The target was an HMA domain-containing protein: MQVEKTANAMAKEGKTESFKVYGNCGMCERRIEGALKKVEGVYSADWDVDTKQLTVNYNPEVIQLKEIKQVVANAGHDSDEVRAKEEVYNNLPGCCQYERPVSNEGN

The starting binder was an antibody Fv: VH: EVQLVQSGAEVKKPGESLKISCKGSGYTFGIYYIGWVRQMPGKGLEWMGIIFILFSKARYSPSFQGQVTISADKSISTAYLQWSSLKASDTAMYYCARAEYDDGMFVFDIWGQGTMVTVSS VL: DIQMTQSPSTLSASVGDRVTITCRASQSISDKLAWYQQRPGKAPKLLIYKASTLESGVPSRFSGSGSGTEFTLTISSLQPDDFATYYCQHGSSYKYPITFGQGTKVEIK

The two are predicted to dock like this:
Amino acid sequence: MQVEKTANAMAKEGKTESFKVYGNCGMCERRIEGALKKVEGVYSADWDVDTKQLTVNYNPEVIQLKEIKQVVANAGHDSDEVRAKEEVYNNLPGCCQYERPVSNEGN
Amino acid sequence: EVQLVQSGAEVKKPGESLKISCKGSGYTFGIYYIGWVRQMPGKGLEWMGIIFILFSKARYSPSFQGQVTISADKSISTAYLQWSSLKASDTAMYYCARAEYDDGMFVFDIWGQGTMVTVSS
Amino acid sequence: DIQMTQSPSTLSASVGDRVTITCRASQSISDKLAWYQQRPGKAPKLLIYKASTLESGVPSRFSGSGSGTEFTLTISSLQPDDFATYYCQHGSSYKYPITFGQGTKVEIK
């Protein structure tokens, strides 16, 4: 008997991308992955604490990579292209406050 | 305490504009979803649309596309539902609700108290 | 679009009765179904999500079951506060609008 596909079956055919997300620990992993779990169109998110690589599988018809990076920033974590707001970063638990990349604001 | 507090009841005439509000507190409003649900007198619940607050990205039920505008102002933790020209058939209770997305489904886990909109001459 | 059809439309029952409400989806929605209670004059309240998971604070007399196209909400022993209207809702993907069932009114016999 063929298993009938559900309305959600197409969620598994997403686009996969990896990018750097800054963080220190397993609590950071739970925060980053947890924030993305709540977002429609993100099918999976796996942040590797050792390599700092976040791998996402997502539906580009629903959400774009830049928007995914903004969700991560709003959870308090900088990525390669999107910086978290200072006040959001400062509200991270102490163990999650990593050494931030240098701001693009020169001079 | 997580709450959604809606603006008060409205009595309007056909053709008038209206913007009703839904203010969230006790949680991080700006990174989640708000849905709007209509309930006509004596009738069931009808989903009108949903907004991803972070990006102000609204999606509408086909029945309401072009009939209303859903928007948000993150700076004051408020979502809005508005009409440019009300009809008598817009008389209804309007609920906002926080939409939680988990594992492929939206659920409405926190509801506002409702805003009664009456449109009559 | 996915249509949600509830049965019965109205149900008369007494305190202590076991009550079962059925929701049928027009196509398979896996377990992506929620149940809501609406007491007269009040906002809806989430009872169950993912077909069978009880929302925090909801009494254990409420339970949900089903998958695919057919789902049930059961109240094992009806209480005075349970006289209300119940709605099912499919959780949607971006492809399908969120929809509610037409509702089932549970009235005192």

The site combined helical target residues, including K38, E67, Q70, V71 and N74, with loop residues V39, E40 and V62. Target residues carry no prefix here, while H: and L: mark the binder's heavy and light chains, each numbered sequentially. All structures and binding outcomes were computed rather than measured.

At the start, E40 formed a salt bridge with H:R59, hydrogen-bonded with H:Y33 and L:Y94, and lay against H:F106. H:Y101 covered K38, V39 and E40, and H:F52 also met V39. H:K57 paired with E67 and hydrogen-bonded to the V62 backbone, while H:I31, H:L54 and H:F55 lined the stretch from E67 to N74. Each design was made from, and compared with, the best so far, called the parent.

H:L54H/L:S30M/L:S93D was predicted to make a far poorer binder than the parent. The histidine kept the leucine's packing against V71 and N74 and added a hydrogen bond to N74, but the pose shifted. L:M30 stayed off the target, and L:D93, like the serine, only grazed E40. A polar ring beside V71 or an acid near E40 may have been unfavorable.

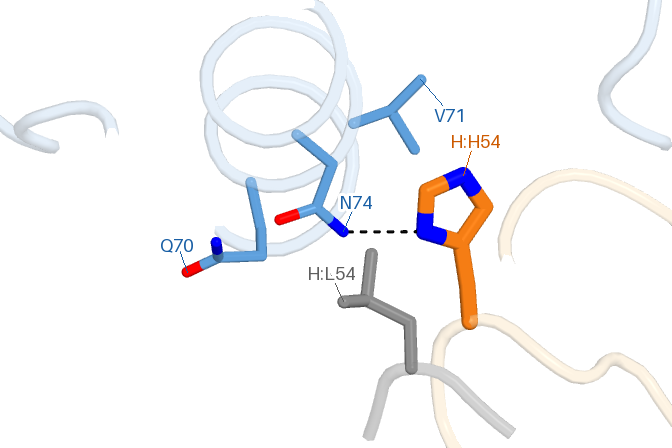
H:L54H beside Q70, V71 and N74, with the old side chain gray, the new one orange and target residues blue. Dashes in these pictures mark polar contacts in a single prediction; a bond that most other predictions lack is treated as absent in the text.

For H:Y101R/H:G104L, the predicted binding outlook was strongly negative. The complex could not be modelled reliably, so the new contacts were unknown. Arginine may have been a poor substitute for a ring lying against positively charged K38, and replacing the glycine, which had no lasting target contact, could have strained CDR-H3.

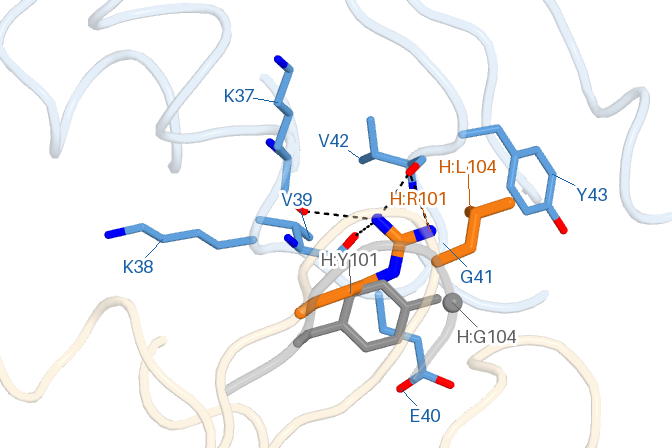
H:Y101R/H:G104L beside target residues K37 through Y43.

The computed binding call for H:F52Y/H:F55L was a gain. H:Y52 still rested on V39, while the smaller H:L55 kept E67 and Q70 but let go of V71. Elsewhere, H:K74 gained a hydrogen bond to the target's N74. Less bulk may have let CDR-H2 settle better, though neither replacement was tested alone. This design became the parent.

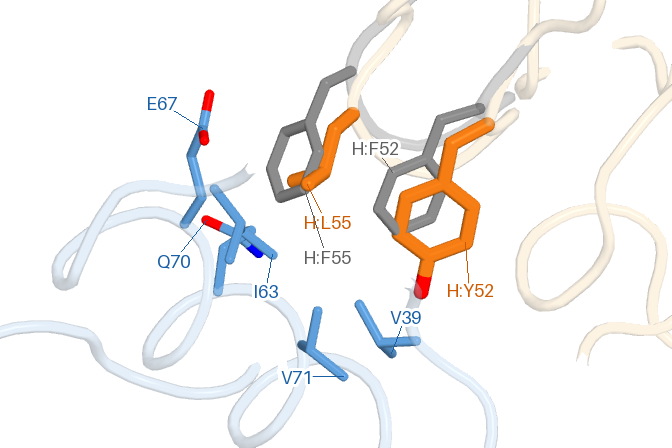
H:F52Y/H:F55L among V39, I63, E67, Q70 and V71.

Binding after H:I31E/H:L55K/H:K57R was predicted to be far worse than the parent's. No dependable pose emerged. In the parent, H:I31 had only brushed N74, whereas H:L55 and H:K57 both lay against E67. Crowding positive charges there might have upset the fit, even beside an acid.

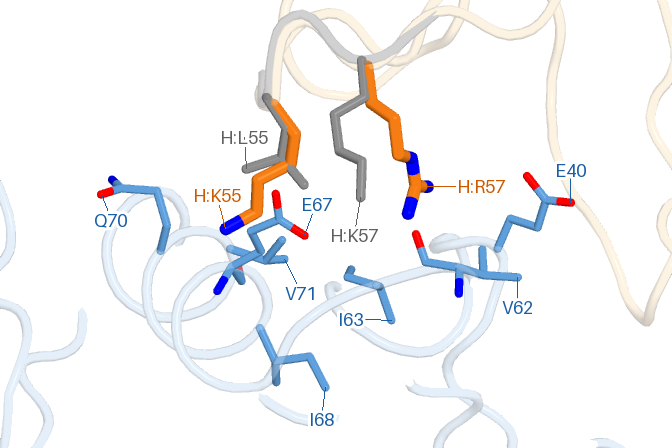
H:L55K/H:K57R laid onto the parent's pose, near V62, E67, Q70 and V71.

As for H:Y52D/H:Y101R, it was expected to bind much more loosely. Both rings that had covered V39 gave way to charged side chains, and the binder found no convincing placement. Burying charge against a valine is costly, which could explain the result.

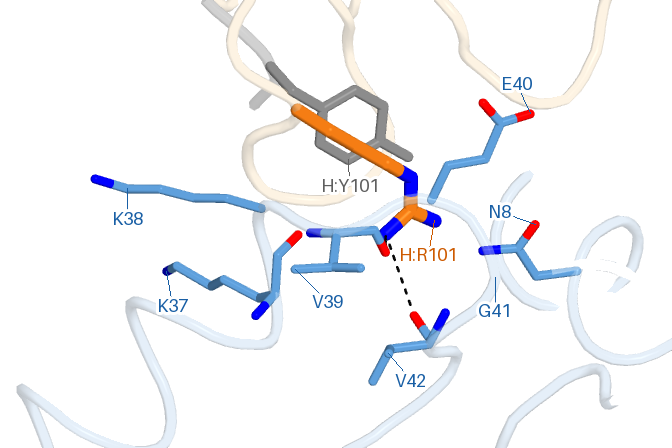
H:Y101R near K38, V39 and E40.

H:L55F/H:F108M/L:Y96R was modelled as a poorer binder than the parent. The restored phenylalanine regained V71, but H:L54 and H:K74 lost N74. L:Y96 had packed against and hydrogen-bonded to E40 in the parent, and the arginine did neither despite its complementary charge. L:S93 also left E40, while H:108 remained off the target. Weaker holds on E40 and N74 may have outweighed the recovered packing.

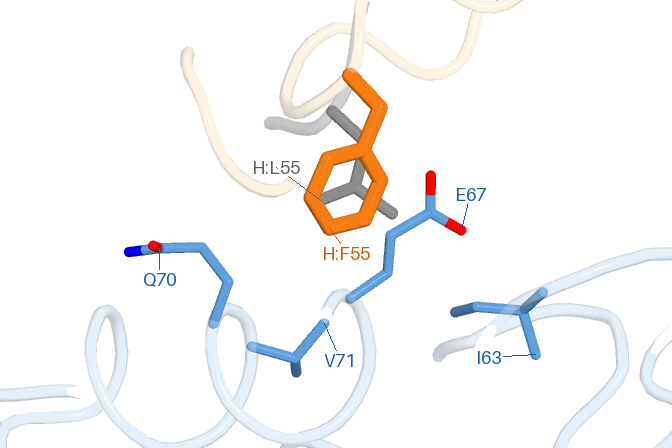
H:L55F beside I63, E67, Q70 and V71.

The modelled outlook for H:Y52I/H:Y101N was strongly negative. There was no trustworthy pose to inspect. Both tyrosines at V39 had become smaller, neutral residues, suggesting that losing their broad surfaces could hurt even without adding charge.

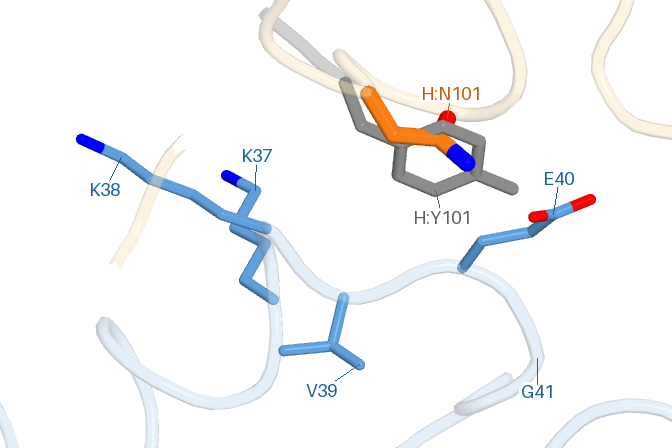
H:Y101N laid onto the parent's pose, beside K38, V39 and E40.

For H:L55H/H:Y101H, the predicted call was a large loss. H:H55 retained E67 and Q70 and added a hydrogen bond to the E67 backbone. H:H101 kept K38 and E40 but no longer reached V39, and the bond from H:K74 to N74 disappeared. The smaller, more polar ring may have covered the valine too poorly.

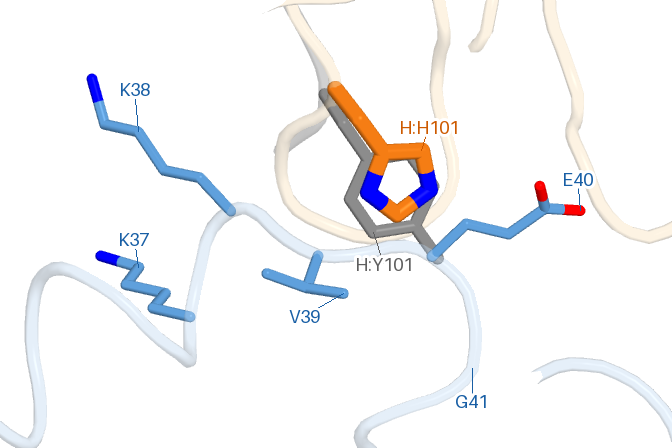
H:Y101H alongside K38, V39 and E40.

Computed binding after H:Y52T/H:Y101R was far worse than that of the parent. The binder's position was left uncertain. A short threonine and a flexible, charged arginine probably could not reproduce the aromatic packing around V39.

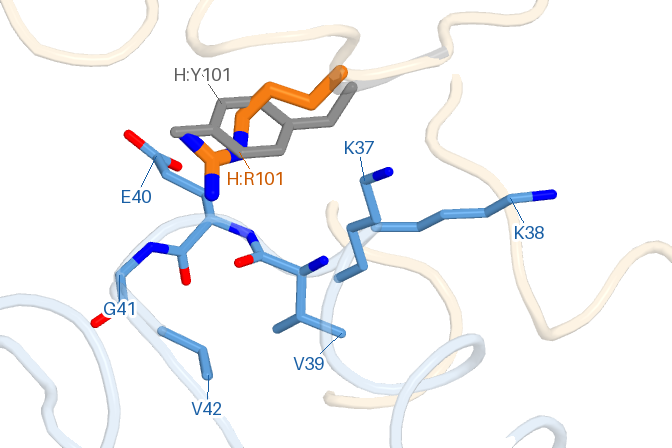
H:Y101R superposed on the parent's pose, with target residues K37 through V42.

With H:K57Y/L:S93Y/L:Y96G, the binder was predicted to hold the target much more loosely. H:Y57 hydrogen-bonded to E67 but lacked the lysine's salt bridge and its bond to the V62 backbone, which H:R59 took over in a shifted pose. L:Y93 added a backbone hydrogen bond with E40, while L:G96 lost the tyrosine's hold on that residue. The new bonds apparently did not make up for those removed.

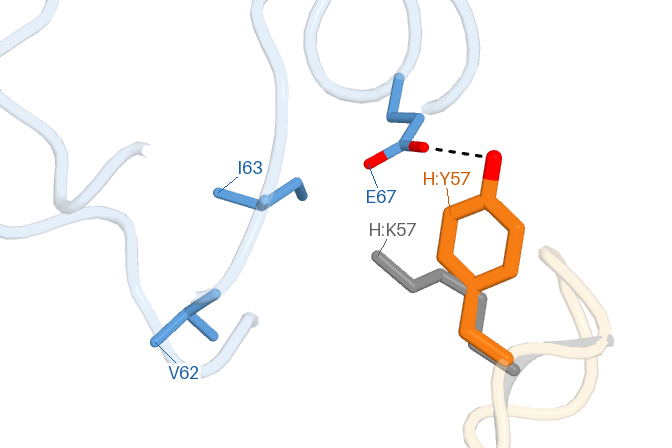
H:K57Y next to V62, I63 and E67.

H:Y33H/H:K57H was expected to be a much poorer binder than the parent. H:Y33 had bonded to the E40 backbone, whereas the shorter histidine merely skimmed K38. H:H57 traded the salt bridge with E67 for a hydrogen bond and lost V62. The pose moved, and although L:S93 gained hydrogen bonding to E40, H:R59 lost its salt bridge there. Histidine seemed to lack the reach these positions needed.

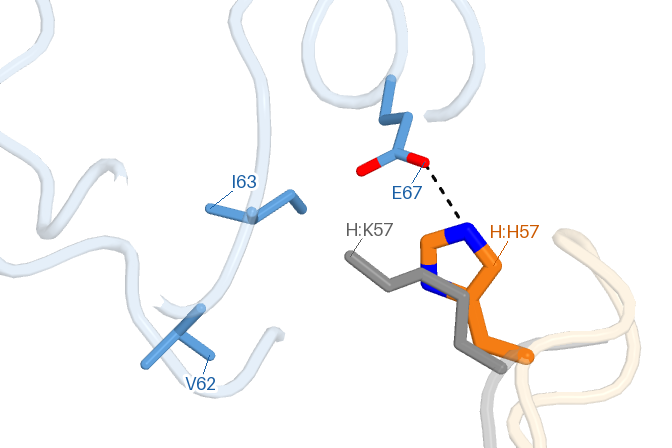
H:K57H facing V62, I63 and E67.

The predicted binding outlook for H:Y33F/H:D102E was negative. Phenylalanine packed against E40 but, without a hydroxyl, could not bond to its backbone. H:D102 had only a glancing contact with K37, which the glutamate did not maintain. The missing hydroxyl seemed the likelier cause, though it was not isolated.

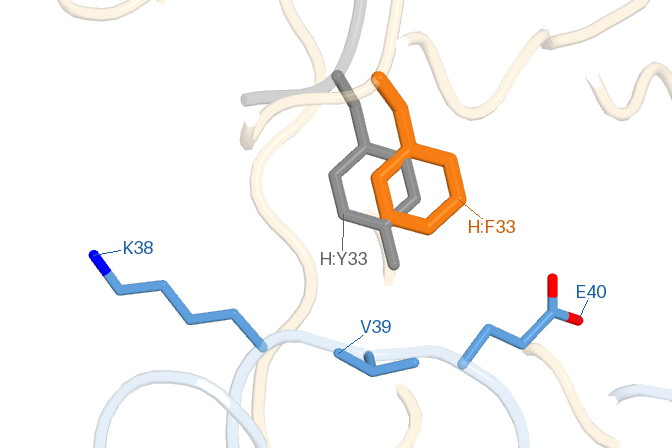
H:Y33F beside K38, V39 and E40.

The computed call for H:L55F/H:K57R/H:Y101L was a large loss. H:F55 again reached V71, and again H:L54 and H:K74 lost N74. H:R57 preserved the salt bridge with E67 but not the packing or the bond to V62, suggesting that charge alone was insufficient there. H:L101 touched the same residues as the tyrosine.

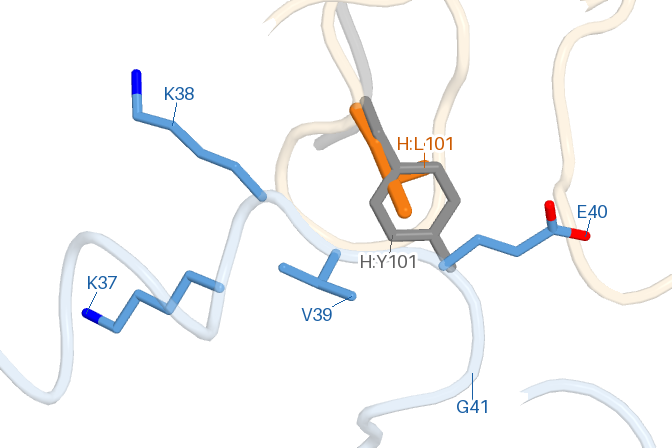
H:Y101L with target residues K37 through G41.

Binding after H:L54F/L:Y96F was predicted to be far worse than the parent's. H:F54 kept V71 and N74 and extended onto Q70, but the bond from H:K74 to N74 was gone. L:F96 lost the tyrosine's hydrogen bond to E40 and scarcely reached that residue. The extra bulk against the helix, the missing hydroxyl or both may have been responsible.

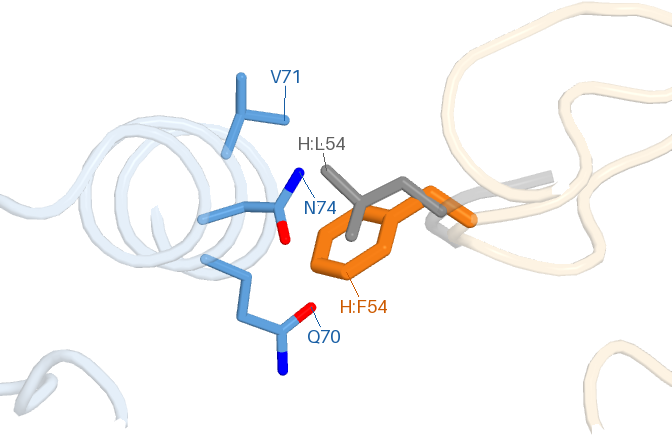
H:L54F against Q70, V71 and N74.

As for H:Y101L/H:F106Y/L:S93T, it was expected to bind more loosely than the parent. H:L101 still spanned K38 to E40, L:T93 stayed against E40, and H:Y106 added a hydrogen bond to its packing there. Other contacts formed too, but L:Y96 lost its bond to E40 and H:K74 its bond to N74. This mixed exchange did not clearly explain the decline.

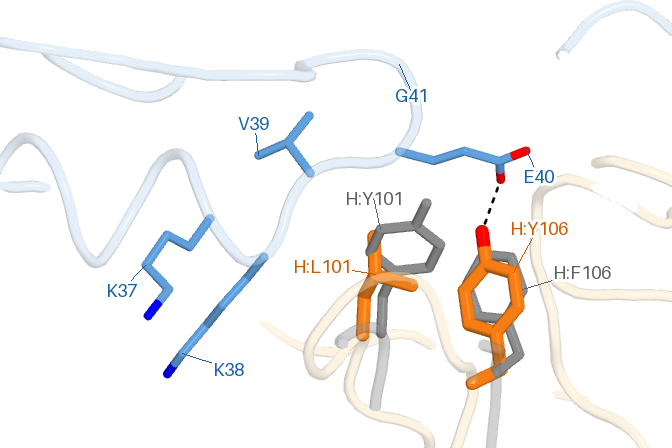
H:Y101L/H:F106Y around K38, V39 and E40.

H:Y101R/L:Y94W was computed to give a far poorer binder than the parent. This time the arginine could be placed, and it lay along K38 and E40 while missing V39. L:W94 packed against E40 and V62, where the parent's tyrosine had met Y43, and L:S93 lost its packing and L:Y96 its hydrogen bond at E40. Poor coverage of the valine was again a plausible cause, although the larger tryptophan may also have disturbed CDR-L3.

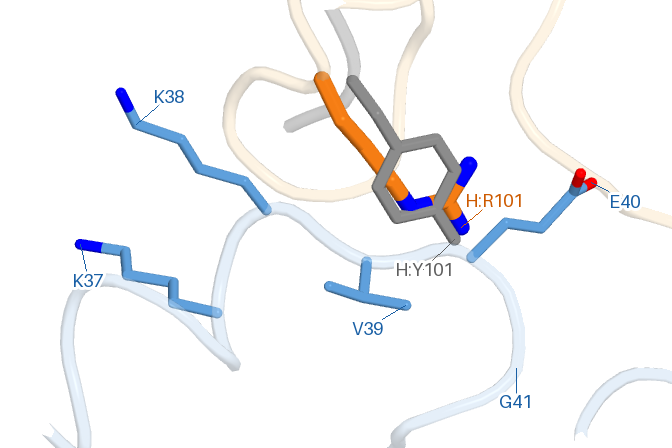
H:Y101R next to K38, V39 and E40.

For H:Y33K/L:S93R, the modelled binding outlook was strongly negative. No reliable arrangement of the complex was found. In the parent, H:Y33 had bonded to the E40 backbone and the small L:S93 had sat against the same residue. Two long, positive side chains may have overcrowded an acid that was already paired with H:R59.

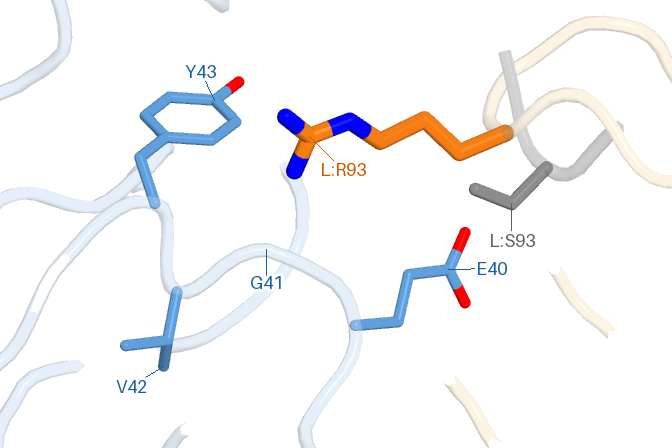
L:S93R near E40, G41, V42 and Y43.

The predicted binding call for H:T28D/H:G30E/H:Y101F was a gain. H:E30 hydrogen-bonded to N74, where the glycine had made no lasting contact, and H:D28 stayed clear of the target, as the threonine had. H:F101 still covered K38, V39 and E40, so that packing did not require the hydroxyl. The pose shifted, bringing L:Y94 onto V62, while H:K74 lost its bond to N74, L:S93 its packing against E40 and L:Y96 its bond to E40. The new partner for N74 or the less polar ring over V39 could have helped, but their effects were not separated. All three replacements were kept.

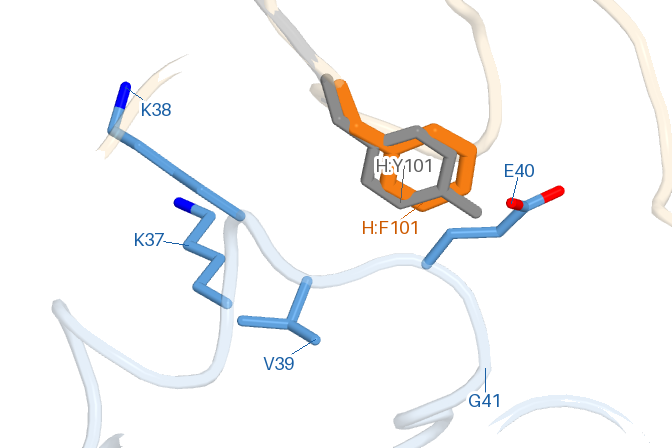
H:Y101F over K38, V39 and E40.

That design was the best overall, carrying H:T28D/H:G30E/H:F52Y/H:F55L/H:Y101F. It was predicted to bind better than the starting Fv, and its interface was modelled with confidence.

Its sequence was: VH: EVQLVQSGAEVKKPGESLKISCKGSGYDFEIYYIGWVRQMPGKGLEWMGIIYILLSKARYSPSFQGQVTISADKSISTAYLQWSSLKASDTAMYYCARAEFDDGMFVFDIWGQGTMVTVSS VL: DIQMTQSPSTLSASVGDRVTITCRASQSISDKLAWYQQRPGKAPKLLIYKASTLESGVPSRFSGSGSGTEFTLTISSLQPDDFATYYCQHGSSYKYPITFGQGTKVEIK

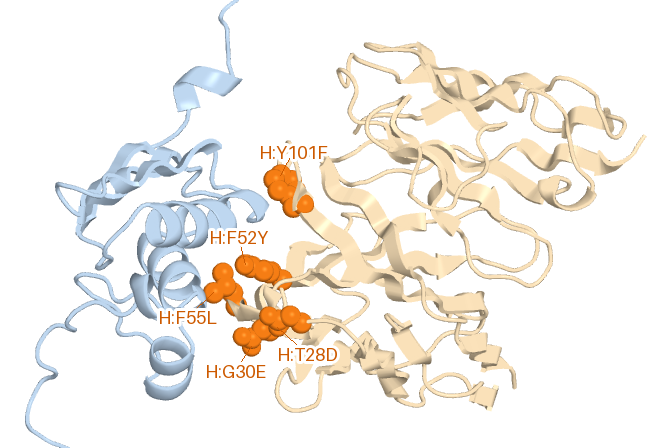
The whole final complex, with the target pale blue, the binder pale orange and the side chains that differ from the start as orange spheres.

Taken together, the predictions favored aromatic rings over the target's K38 to E40 stretch, supported by well-placed polar groups. In the final model, H:Y52 lay across V39 and V71, H:F101 covered K38, V39 and E40, and H:F106 rested against E40. The hydroxyl of H:Y33 held the E40 backbone, while H:R59 paired with the E40 side chain and H:E100 with K38. At the other part of the site, they favored lysine at H:57, which engaged both E67 and the V62 backbone, with L:Y94 also against V62. Leucines at H:54 and H:55 suited the helix from E67 to N74. Each improvement brought a hydrogen bond to N74, first from H:K74 and then from H:E30, though such a bond from histidine at H:54 had not been enough.

The predictions went against designs with arginine, asparagine, histidine or leucine at H:101, nonaromatic residues at H:52, rings in place of the leucines at H:54 and H:55, and every tested substitute for H:Y33 or H:K57. Adding positive charge near the target's acids also fared badly. Designs that replaced L:Y96 all declined, even though the final design did without its bond to E40. Because replacements always came in groups, these preferences remained inferences, but they pointed toward keeping the aromatic cover on V39 and the existing heavy-chain bonds to E40 and E67 before adding contacts at the edge of the site.